Shaping a nanobody against an Erysipelothrix GNAT family N-acetyltransferase

The target is this GNAT family N-acetyltransferase from Erysipelothrix, or possibly one domain of it: MIRYMEIPEIDQVMEIWLKCNLEVHSFVDAAFWNDNYDSVKEMMEHANIYVSVEDGVIEGFAGVMEGYYLAGIFVSNDSRNKGIGKELLDYIKTRYDELTLNVYDQNTRAQSFYKREGFVVVETHNDGPTEHTMVWPEVL

The starting binder is this nanobody (VHH): QVQLVESGGGLVQAEGSLRLSCLVSGDTLYLFYMGWYRQAPGKQREFVARINVGFLAYYADSVRGRFTISKDNSKKTLYLQMGSLQPEDTAVYYCRLNLRGDYWGQGTQVTVSS

Predicted starting complex, target first:
């Protein structure tokens, strides 16, 4: 089931956020993620957070900021390969007219997922780790 | 429409410190992908620091450990704290926001005297 996050659930969401970033973005110093934990938790207050829940357990979440910016989709390791990322994104697509995101060049799995989901690259940033800005839908 | 206004530049002695600010006005949609660039006389504009949506900061090697980029979303302001300044840091410093469009401020002069 996909719904808004409830305020008491913030710690569960933050745990998924931390574990996913430590695992997926290992090219970034692990201390960075730990040092920014509180700042990211505060940032969640400025986002619409959607959670995927099965049997009372949060299996993943996605955050949208300012009505268009997809800040991330995070699926717990124990729940991967169940299509949860696509379910979260499909739900979000029903609620927003357009989405923008950034994805690291080194994260080829996420890039492939977003491309399959109809996102297109509109900008590439090469200062620091290479990142791509992607938008949905493709608007010409 | 988005406008970027830098402030905080000036003349400072070597080993001194300076804090630059960049006030963002207009649509708030663009606060989360910003950076600082600089252009010394007779040189091309070069990257100094960037901060992404997740507050992950990246620095040019020449400033790593001396400069700190940060932002305050409630004030719509990007900061660059510059420490241990050297004459080679003398440049016009530009704020940039580039997520869904590419926006630059007019720049603020930093002059480091020996």
């Amino acid at each position: 089931m996909i719904r808004y996050m409830e305020i008491p659930e913030i710690d569960q969401v933050m745990e998924i956020w931390l574990k996913c970033n430590l695992e997926v973005h290992s090219f970034v110093d692990a201390a960075f993620w730990n040092d920014n934990y509180d700042s990211v938790k505060e940032m969640m207050e400025h986002a619409n957070i959607y959670v995927s829940v099965e049997d009372g357990v949060i299996e993943g979440f996605a955050g949208v900021m300012e009505g268009y910016y997809l800040a991330g989709i995070f699926v717990s390791n124990d729940s991967r390969n169940k299509g949860i990322g696509k379910e979260l994104l499909d739900y979000i697509k029903t609620r927003y007219d357009e989405l923008t995101l950034n994805v690291y060049d080194q994260n080829t799995r996420a890039q492939s997922f977003y491309k399959r989901e109809g996102f297109v690259v509109v900008e590439t940033h090469n200062d620091g780790p290479t990142e791509h800005t992607m938008v949905w839908p493709e608007v010409l | 429409q988005v406008q970027l206004v830098e402030s905080g530049g000036g003349l400072v002695q070597a080993e001194g410190s300076l804090r630059l600010s960049c006030l963002v006005s207009g649509d708030t949609l663009y606060l989360f992908y910003m950076g600082w660039y600089r252009q010394a006389p007779g040189k091309q504009r070069e990257f100094v620091a960037r901060i992404n949506v997740g507050f992950l900061a990246y620095y040019a090697d020449s400033v790593r450990g001396r400069f700190t980029i940060s932002k305050d979303n409630s004030k719509k302001t990007l900061y660059l704290q510059m420490g241990s300044l050297q004459p080679e840091d003398t440049a016009v410093y530009y704020c940039r926001l580039n997520l869904r469009g590419d926006y630059w401020g007019q720049g603020t002069q930093v002059t480091v005297s020996s």

Numbering runs sequentially along each chain and follows no antibody scheme. All structures and binding effects here come from computation, and none is measured.

The site spans strands, loops and helices of the target. At the start, the binder's CDR1 lies against target M65, E66, N102, H125 and E131. CDR2 reaches hydrophobic and aromatic target residues, including F32, M43, Y69 and Y104, and joins the framework in holding the target loop from D127 to P129. CDR3 meets target Y68, Y69, E98, T100 and E123. Both chains have an F32, so I specify which is meant. Mutations are always in the binder, and each candidate is compared with the baseline, the strongest design predicted up to that point.

1. The first candidate combines L29D in CDR1 with A57V in CDR2. L29 rests against target E66 and hydrogen bonds to it through the backbone, while A57 only grazes target F32. Predicted binding is about the same, so neither mutation is kept. D29 has no lasting contact, and V57 just brushes target F32 and N36. Either the link to E66 is worth little, or small gains nearby, such as binder Y58 meeting target F32, offset its loss.

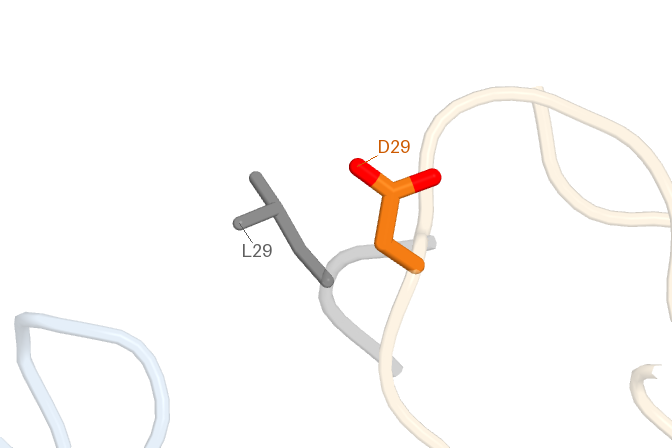
L29D is shown with the old binder laid onto the new pose, the old side chain gray and the new one orange; target residues, blue in these close-ups, are too distant to appear here. These views use one predicted model apiece and draw its polar contacts as dashes; the text follows the consensus of the predictions, so the two can differ.

2. T28V and F32Y both alter CDR1, where T28 skims target E66 and binder F32 lies against target M65 and E66. The pair is computed to be neutral, and the baseline stands. V28 makes no persistent contact. Y32 hydrogen bonds to target E66 and touches target Y69, but neighboring Y33 loses its packing with target N102 and E131. The gain and loss may simply cancel.

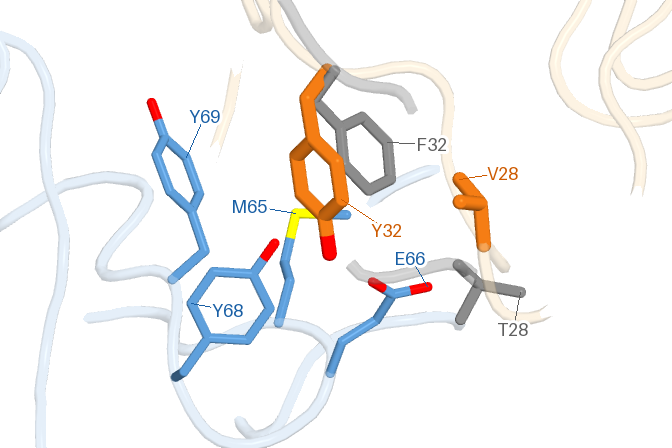
F32Y and T28V are shown with target M65, E66, Y68 and Y69.

3. Next come Y30R and L31V, also in CDR1. Y30 has only a glancing contact with target E66, and L31 has no consistent partner. This candidate outperforms the baseline in silico, and both mutations carry forward. The pose shifts: R30 lies along target Y68 and forms a salt bridge with target E98, while the V31 backbone hydrogen bonds to Y68. Binder F32 leaves target E66 and gains T100, V122 and T133, although binder Y33 loses some packing. Arginine suits an acid beside an aromatic ring, offering both a charge and a long flank. The loop probably sits better as a whole, but neither mutation can be credited alone.

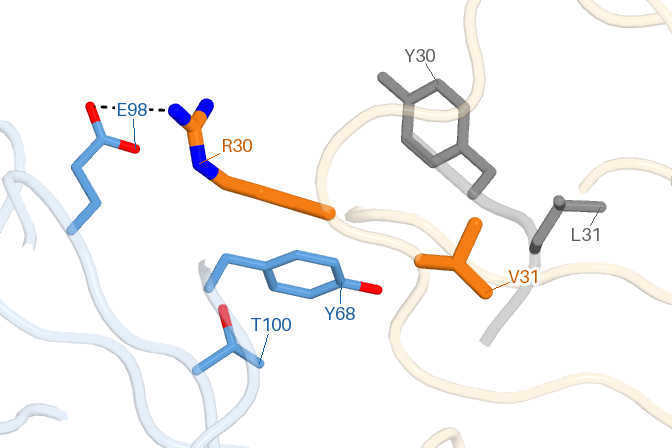
Y30R and L31V are shown with target Y68, E98 and T100, the old binder laid onto the new pose.

4. V53P changes a CDR2 residue that leans on target Y69. The mutation is expected to enhance affinity and joins the baseline. P53 touches both Y68 and Y69 of the target. Elsewhere, the backbone of binder F32 gains a hydrogen bond to target N102, and binder R100 reaches target V122. Proline rings often sit well against tyrosines, and the restricted backbone may also steady CDR2 in a useful shape.

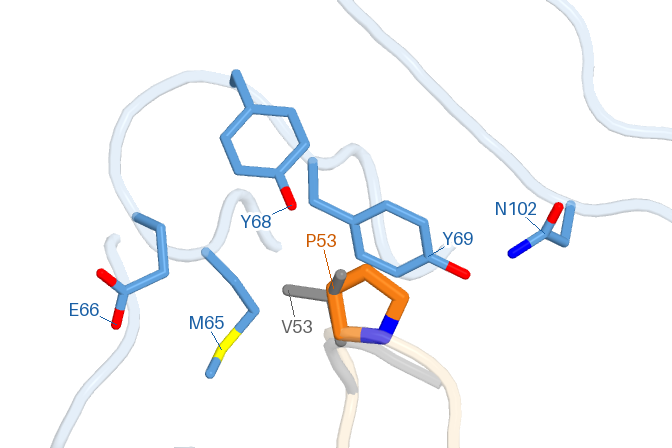
V53P is shown with target M65, E66, Y68, Y69 and N102.

5. This candidate pairs Y33H in CDR1 with N52M in CDR2. Y33 sits against target H125, and N52 lightly touches target Y69 and N102. Predicted binding is much weaker, and both mutations are dropped. The complex cannot be modelled reliably, so there are no new contacts to interpret. Shrinking the ring or replacing a small polar residue with a longer, greasy one could each disturb the fit.

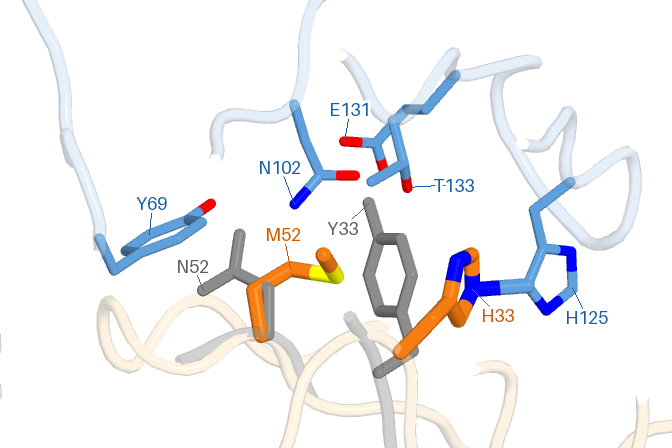
Y33H and N52M are shown with target Y69, N102, H125, E131 and T133.

6. Y58N replaces a CDR2 tyrosine that contacts target F32, Y104 and P129 and hydrogen bonds to Y104. The change is computed to be unfavorable and is not kept. N58 still reaches target F32 and P129 but loses Y104 entirely. New contacts elsewhere, including binder L56 with target W33, do not compensate. Asparagine is probably too short to supply the tyrosine's packing and hydrogen bond.

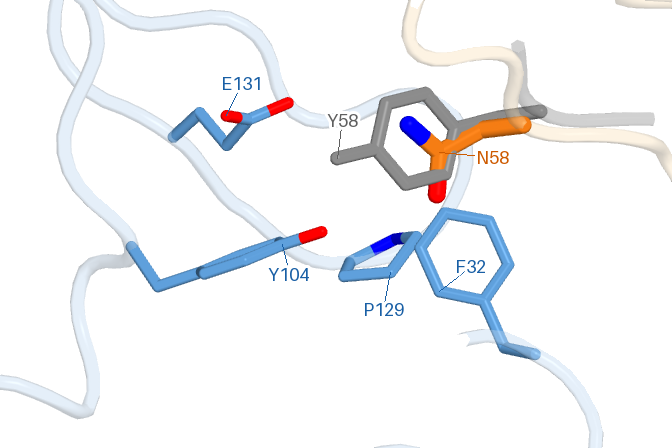
Y58N is shown with target F32, Y104, P129 and E131.

7. Y33R puts a positive charge in place of the ring lying on target H125. It underperforms in silico by a wide margin, so Y33 stays. R33 looks well connected, with a hydrogen bond to H125 and salt bridges to target D127 and E131. However, adjacent binder F32 loses its backbone bond to target N102 and its packing with target V122 and E123. The tyrosine likely helps seat CDR1, and pairing charges seems a poor trade for that fit.

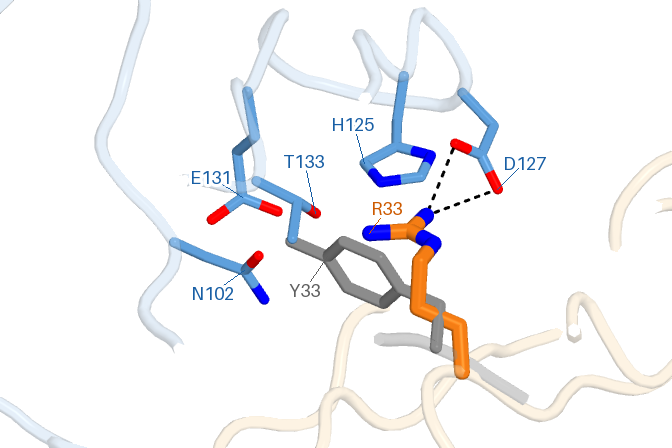
Y33R is shown with target N102, H125, D127, E131 and T133.

8. P53I swaps out the proline that touches target Y68 and Y69. Predicted binding is weaker, and the baseline keeps proline. I53 contacts only Y69, and the links from binder F32 to target N102 and from binder R100 to target V122 disappear. These are the very contacts that arrived with V53P. Since valine and isoleucine both trail proline, its shape or rigidity probably matters more than hydrophobic bulk.

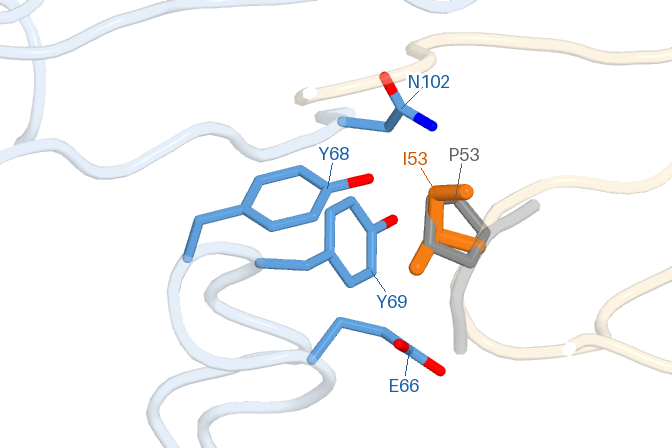
P53I is shown with target E66, Y68, Y69 and N102.

9. G101E adds an acidic side chain to CDR3, at a glycine in marginal contact with target E123. Expected affinity is essentially unchanged, and the mutation is left behind. E101 finds no stable partner, while binder N98 loses its hydrogen bond to E123 and binder P53 loses target Y68. The position seems peripheral, and those contacts may be individually dispensable.

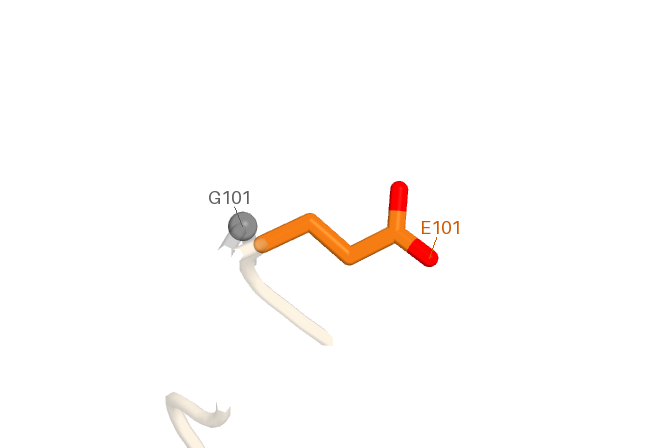
G101E is shown with no target residue near enough to be drawn.

10. N98Y, also in CDR3, replaces an asparagine that hydrogen bonds to target E123. This is expected to reduce affinity, so N98 remains. Y98 lies against target H125 instead, and contacts fall away between binder F32 and target E123, binder P53 and target Y68, and binder R100 and target V122. Candidate 9 loses the same hydrogen bond without a clear cost, so the likelier problem is a bulky ring nudging its neighbors out of place.

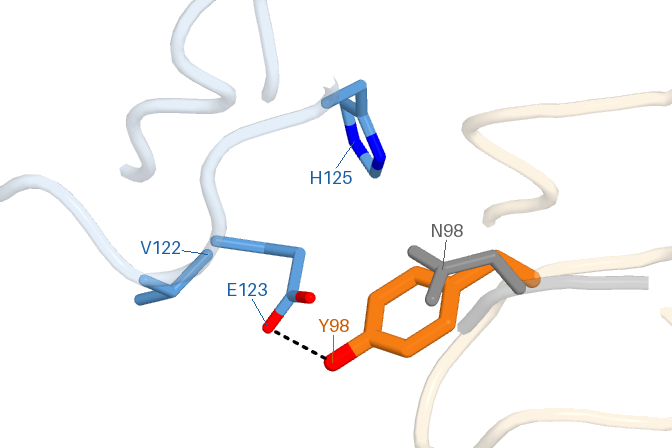
N98Y is shown with target V122, E123 and H125.

11. Y58F removes just the hydroxyl from the tyrosine that bonds to target Y104 and also touches target F32 and P129. The candidate underperforms in silico and is set aside. F58 stays against Y104 and P129, but the hydrogen bond and the contact with target F32 are gone. Taken with Y58N, this suggests the site wants both the ring and the hydroxyl at its tip.

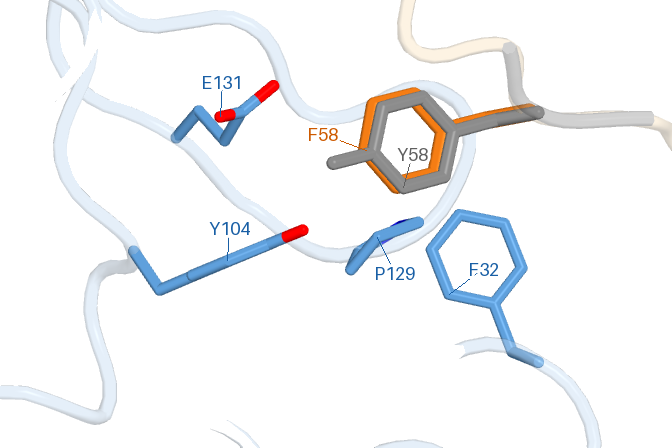
Y58F is shown with target F32, Y104, P129 and E131.

12. R50K alters a CDR2 arginine that hydrogen bonds to the backbone of target D127 and P129 and forms a salt bridge with target E131. The mutation is computed to be favorable and enters the baseline. K50 retains only the bond to the D127 backbone. Meanwhile binder N52 settles against target Y69, and framework K71 pairs with target E66. Position 50's own contacts do not explain the gain, though the slimmer lysine may let the surrounding residues fit more comfortably.

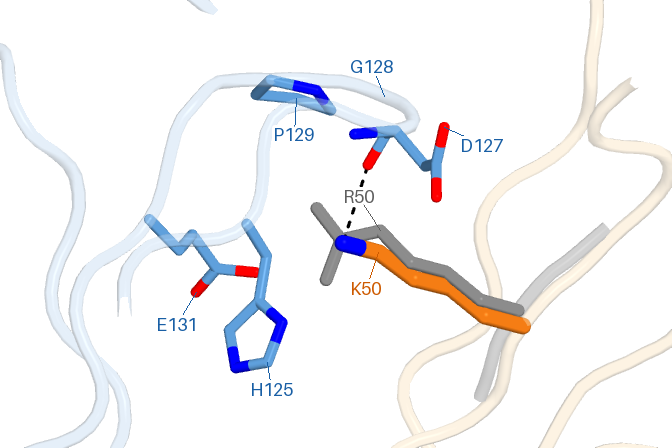
R50K is shown with target H125, D127, G128, P129 and E131.

13. Y33H and Y58N are now combined. In this baseline, Y33 touches target N102 and H125 and hydrogen bonds to target E131, while Y58 holds target F32, Y104 and P129. Together they are expected to reduce affinity sharply, and neither is kept. H33 stays on H125 and bonds to N102 but loses E131, and N58 retains only target F32. Y58N is unfavorable alone in candidate 6, so the larger drop hints at an added cost from histidine, although Y33H is never tested alone.

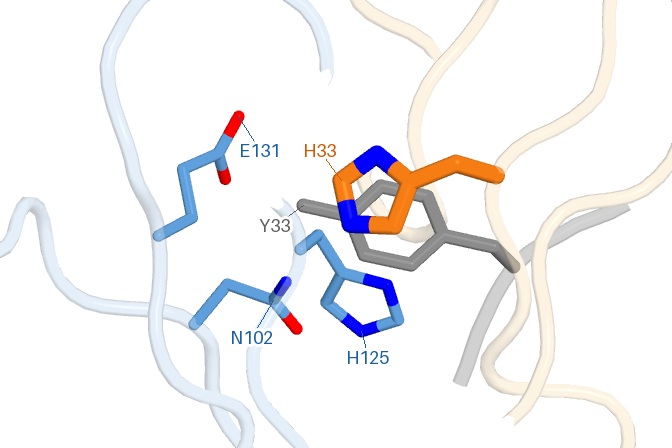
Y33H is shown with target N102, H125 and E131.

14. L56Y enlarges a CDR2 leucine resting on target F32. Predicted binding is weaker, which leaves L56 in place. Y56 hydrogen bonds to target W17 and contacts W17, F32 and W33 in that aromatic patch. The richer contacts do not account for the outcome. One possibility is that the larger, more polar side chain is awkward to bury there.

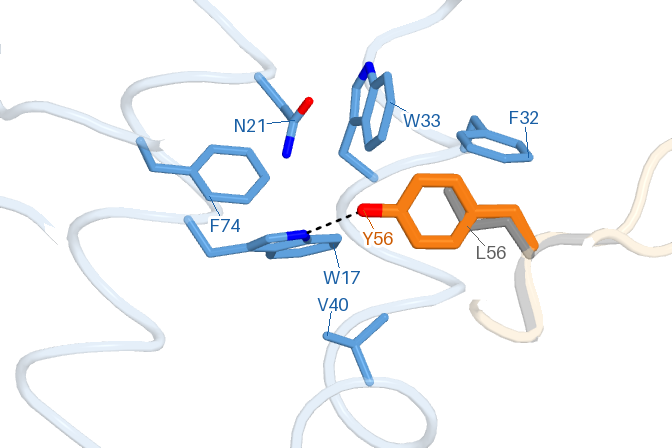
L56Y is shown with target W17, N21, F32, W33, V40 and F74.

15. Here Y58F accompanies R96G in CDR3. Y58 hydrogen bonds to target Y104 while touching target F32 and P129, and R96 forms a salt bridge with target D127. The combination is computed to be strongly unfavorable, and the baseline is unchanged. F58 preserves the packing but cannot make the hydrogen bond, and G96 has no lasting contact. Losing the salt bridge and loosening CDR3 plausibly add to the cost seen for Y58F in candidate 11, but R96G is not isolated.

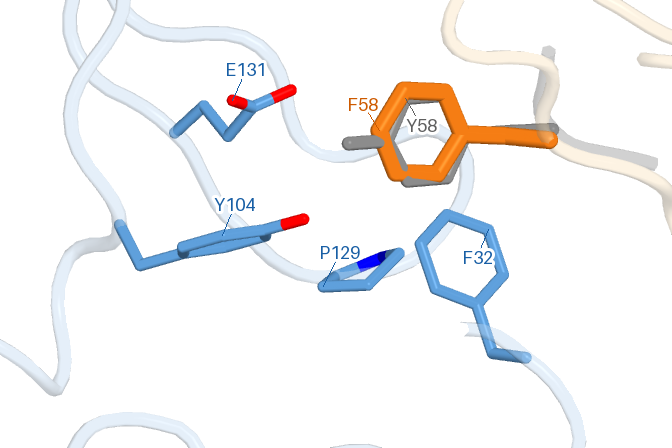
Y58F is shown with target F32, Y104, P129 and E131.

16. N52F and P53L change adjacent CDR2 residues. Both lie against target Y69, and N52 also hydrogen bonds to it. This candidate falls far short of the baseline in silico and is discarded. No trustworthy pose emerges, so any explanation is tentative. Larger hydrophobic residues may crowd Y69 while giving up the hydrogen bond and proline's rigidity.

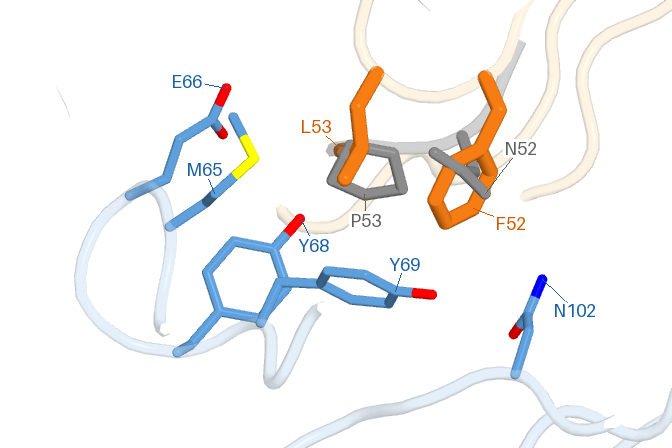
P53L and N52F are shown with target M65, E66, Y68, Y69 and N102.

The best design overall is candidate 12, which carries Y30R, L31V, R50K and V53P. Its predicted binding is much stronger than that of the starting nanobody, and its interface is modelled with confidence.

Its sequence is: QVQLVESGGGLVQAEGSLRLSCLVSGDTLRVFYMGWYRQAPGKQREFVAKINPGFLAYYADSVRGRFTISKDNSKKTLYLQMGSLQPEDTAVYYCRLNLRGDYWGQGTQVTVSS

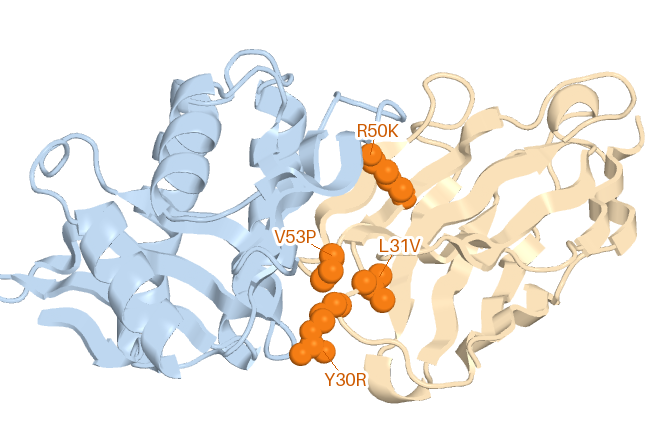
The whole final complex is shown with the target pale blue, the binder pale orange, and side chains that differ from the start as orange spheres.

So what does this target want? In CDR1, the predictions favor R30 and V31 as a pair, with a long positive side chain reaching target E98 and a backbone bond to target Y68. Binder F32 then rests its ring on the strand residues around target T100, V122 and T133. Position 33 does best as tyrosine, against target H125 and E131.

In CDR2, the predictions favor lysine over arginine at 50, proline at 53 against target Y69, leucine over tyrosine at 56, and tyrosine at 58 to both cover and hydrogen bond to target Y104. A small polar N52 is the safer choice, although it is only ever changed alongside another residue. Binder F55 provides untested hydrophobic contact with target M43 and M65.

The target's acidic residues are met by binder Y37 and R96 at D127, K71 and N73 at E66, and the compact N98 at E123. Binder D102 sits near the like-charged target E123, a possible liability that no candidate probes.

The predictions argue against bulky replacements at binder positions 52, 53, 56 and 98, and against giving up the tyrosine at 33 or 58. They also discourage chasing extra contacts for their own sake: Y33R adds salt bridges and is computed to bind much more weakly, whereas R50K gives one up and is computed to bind more strongly.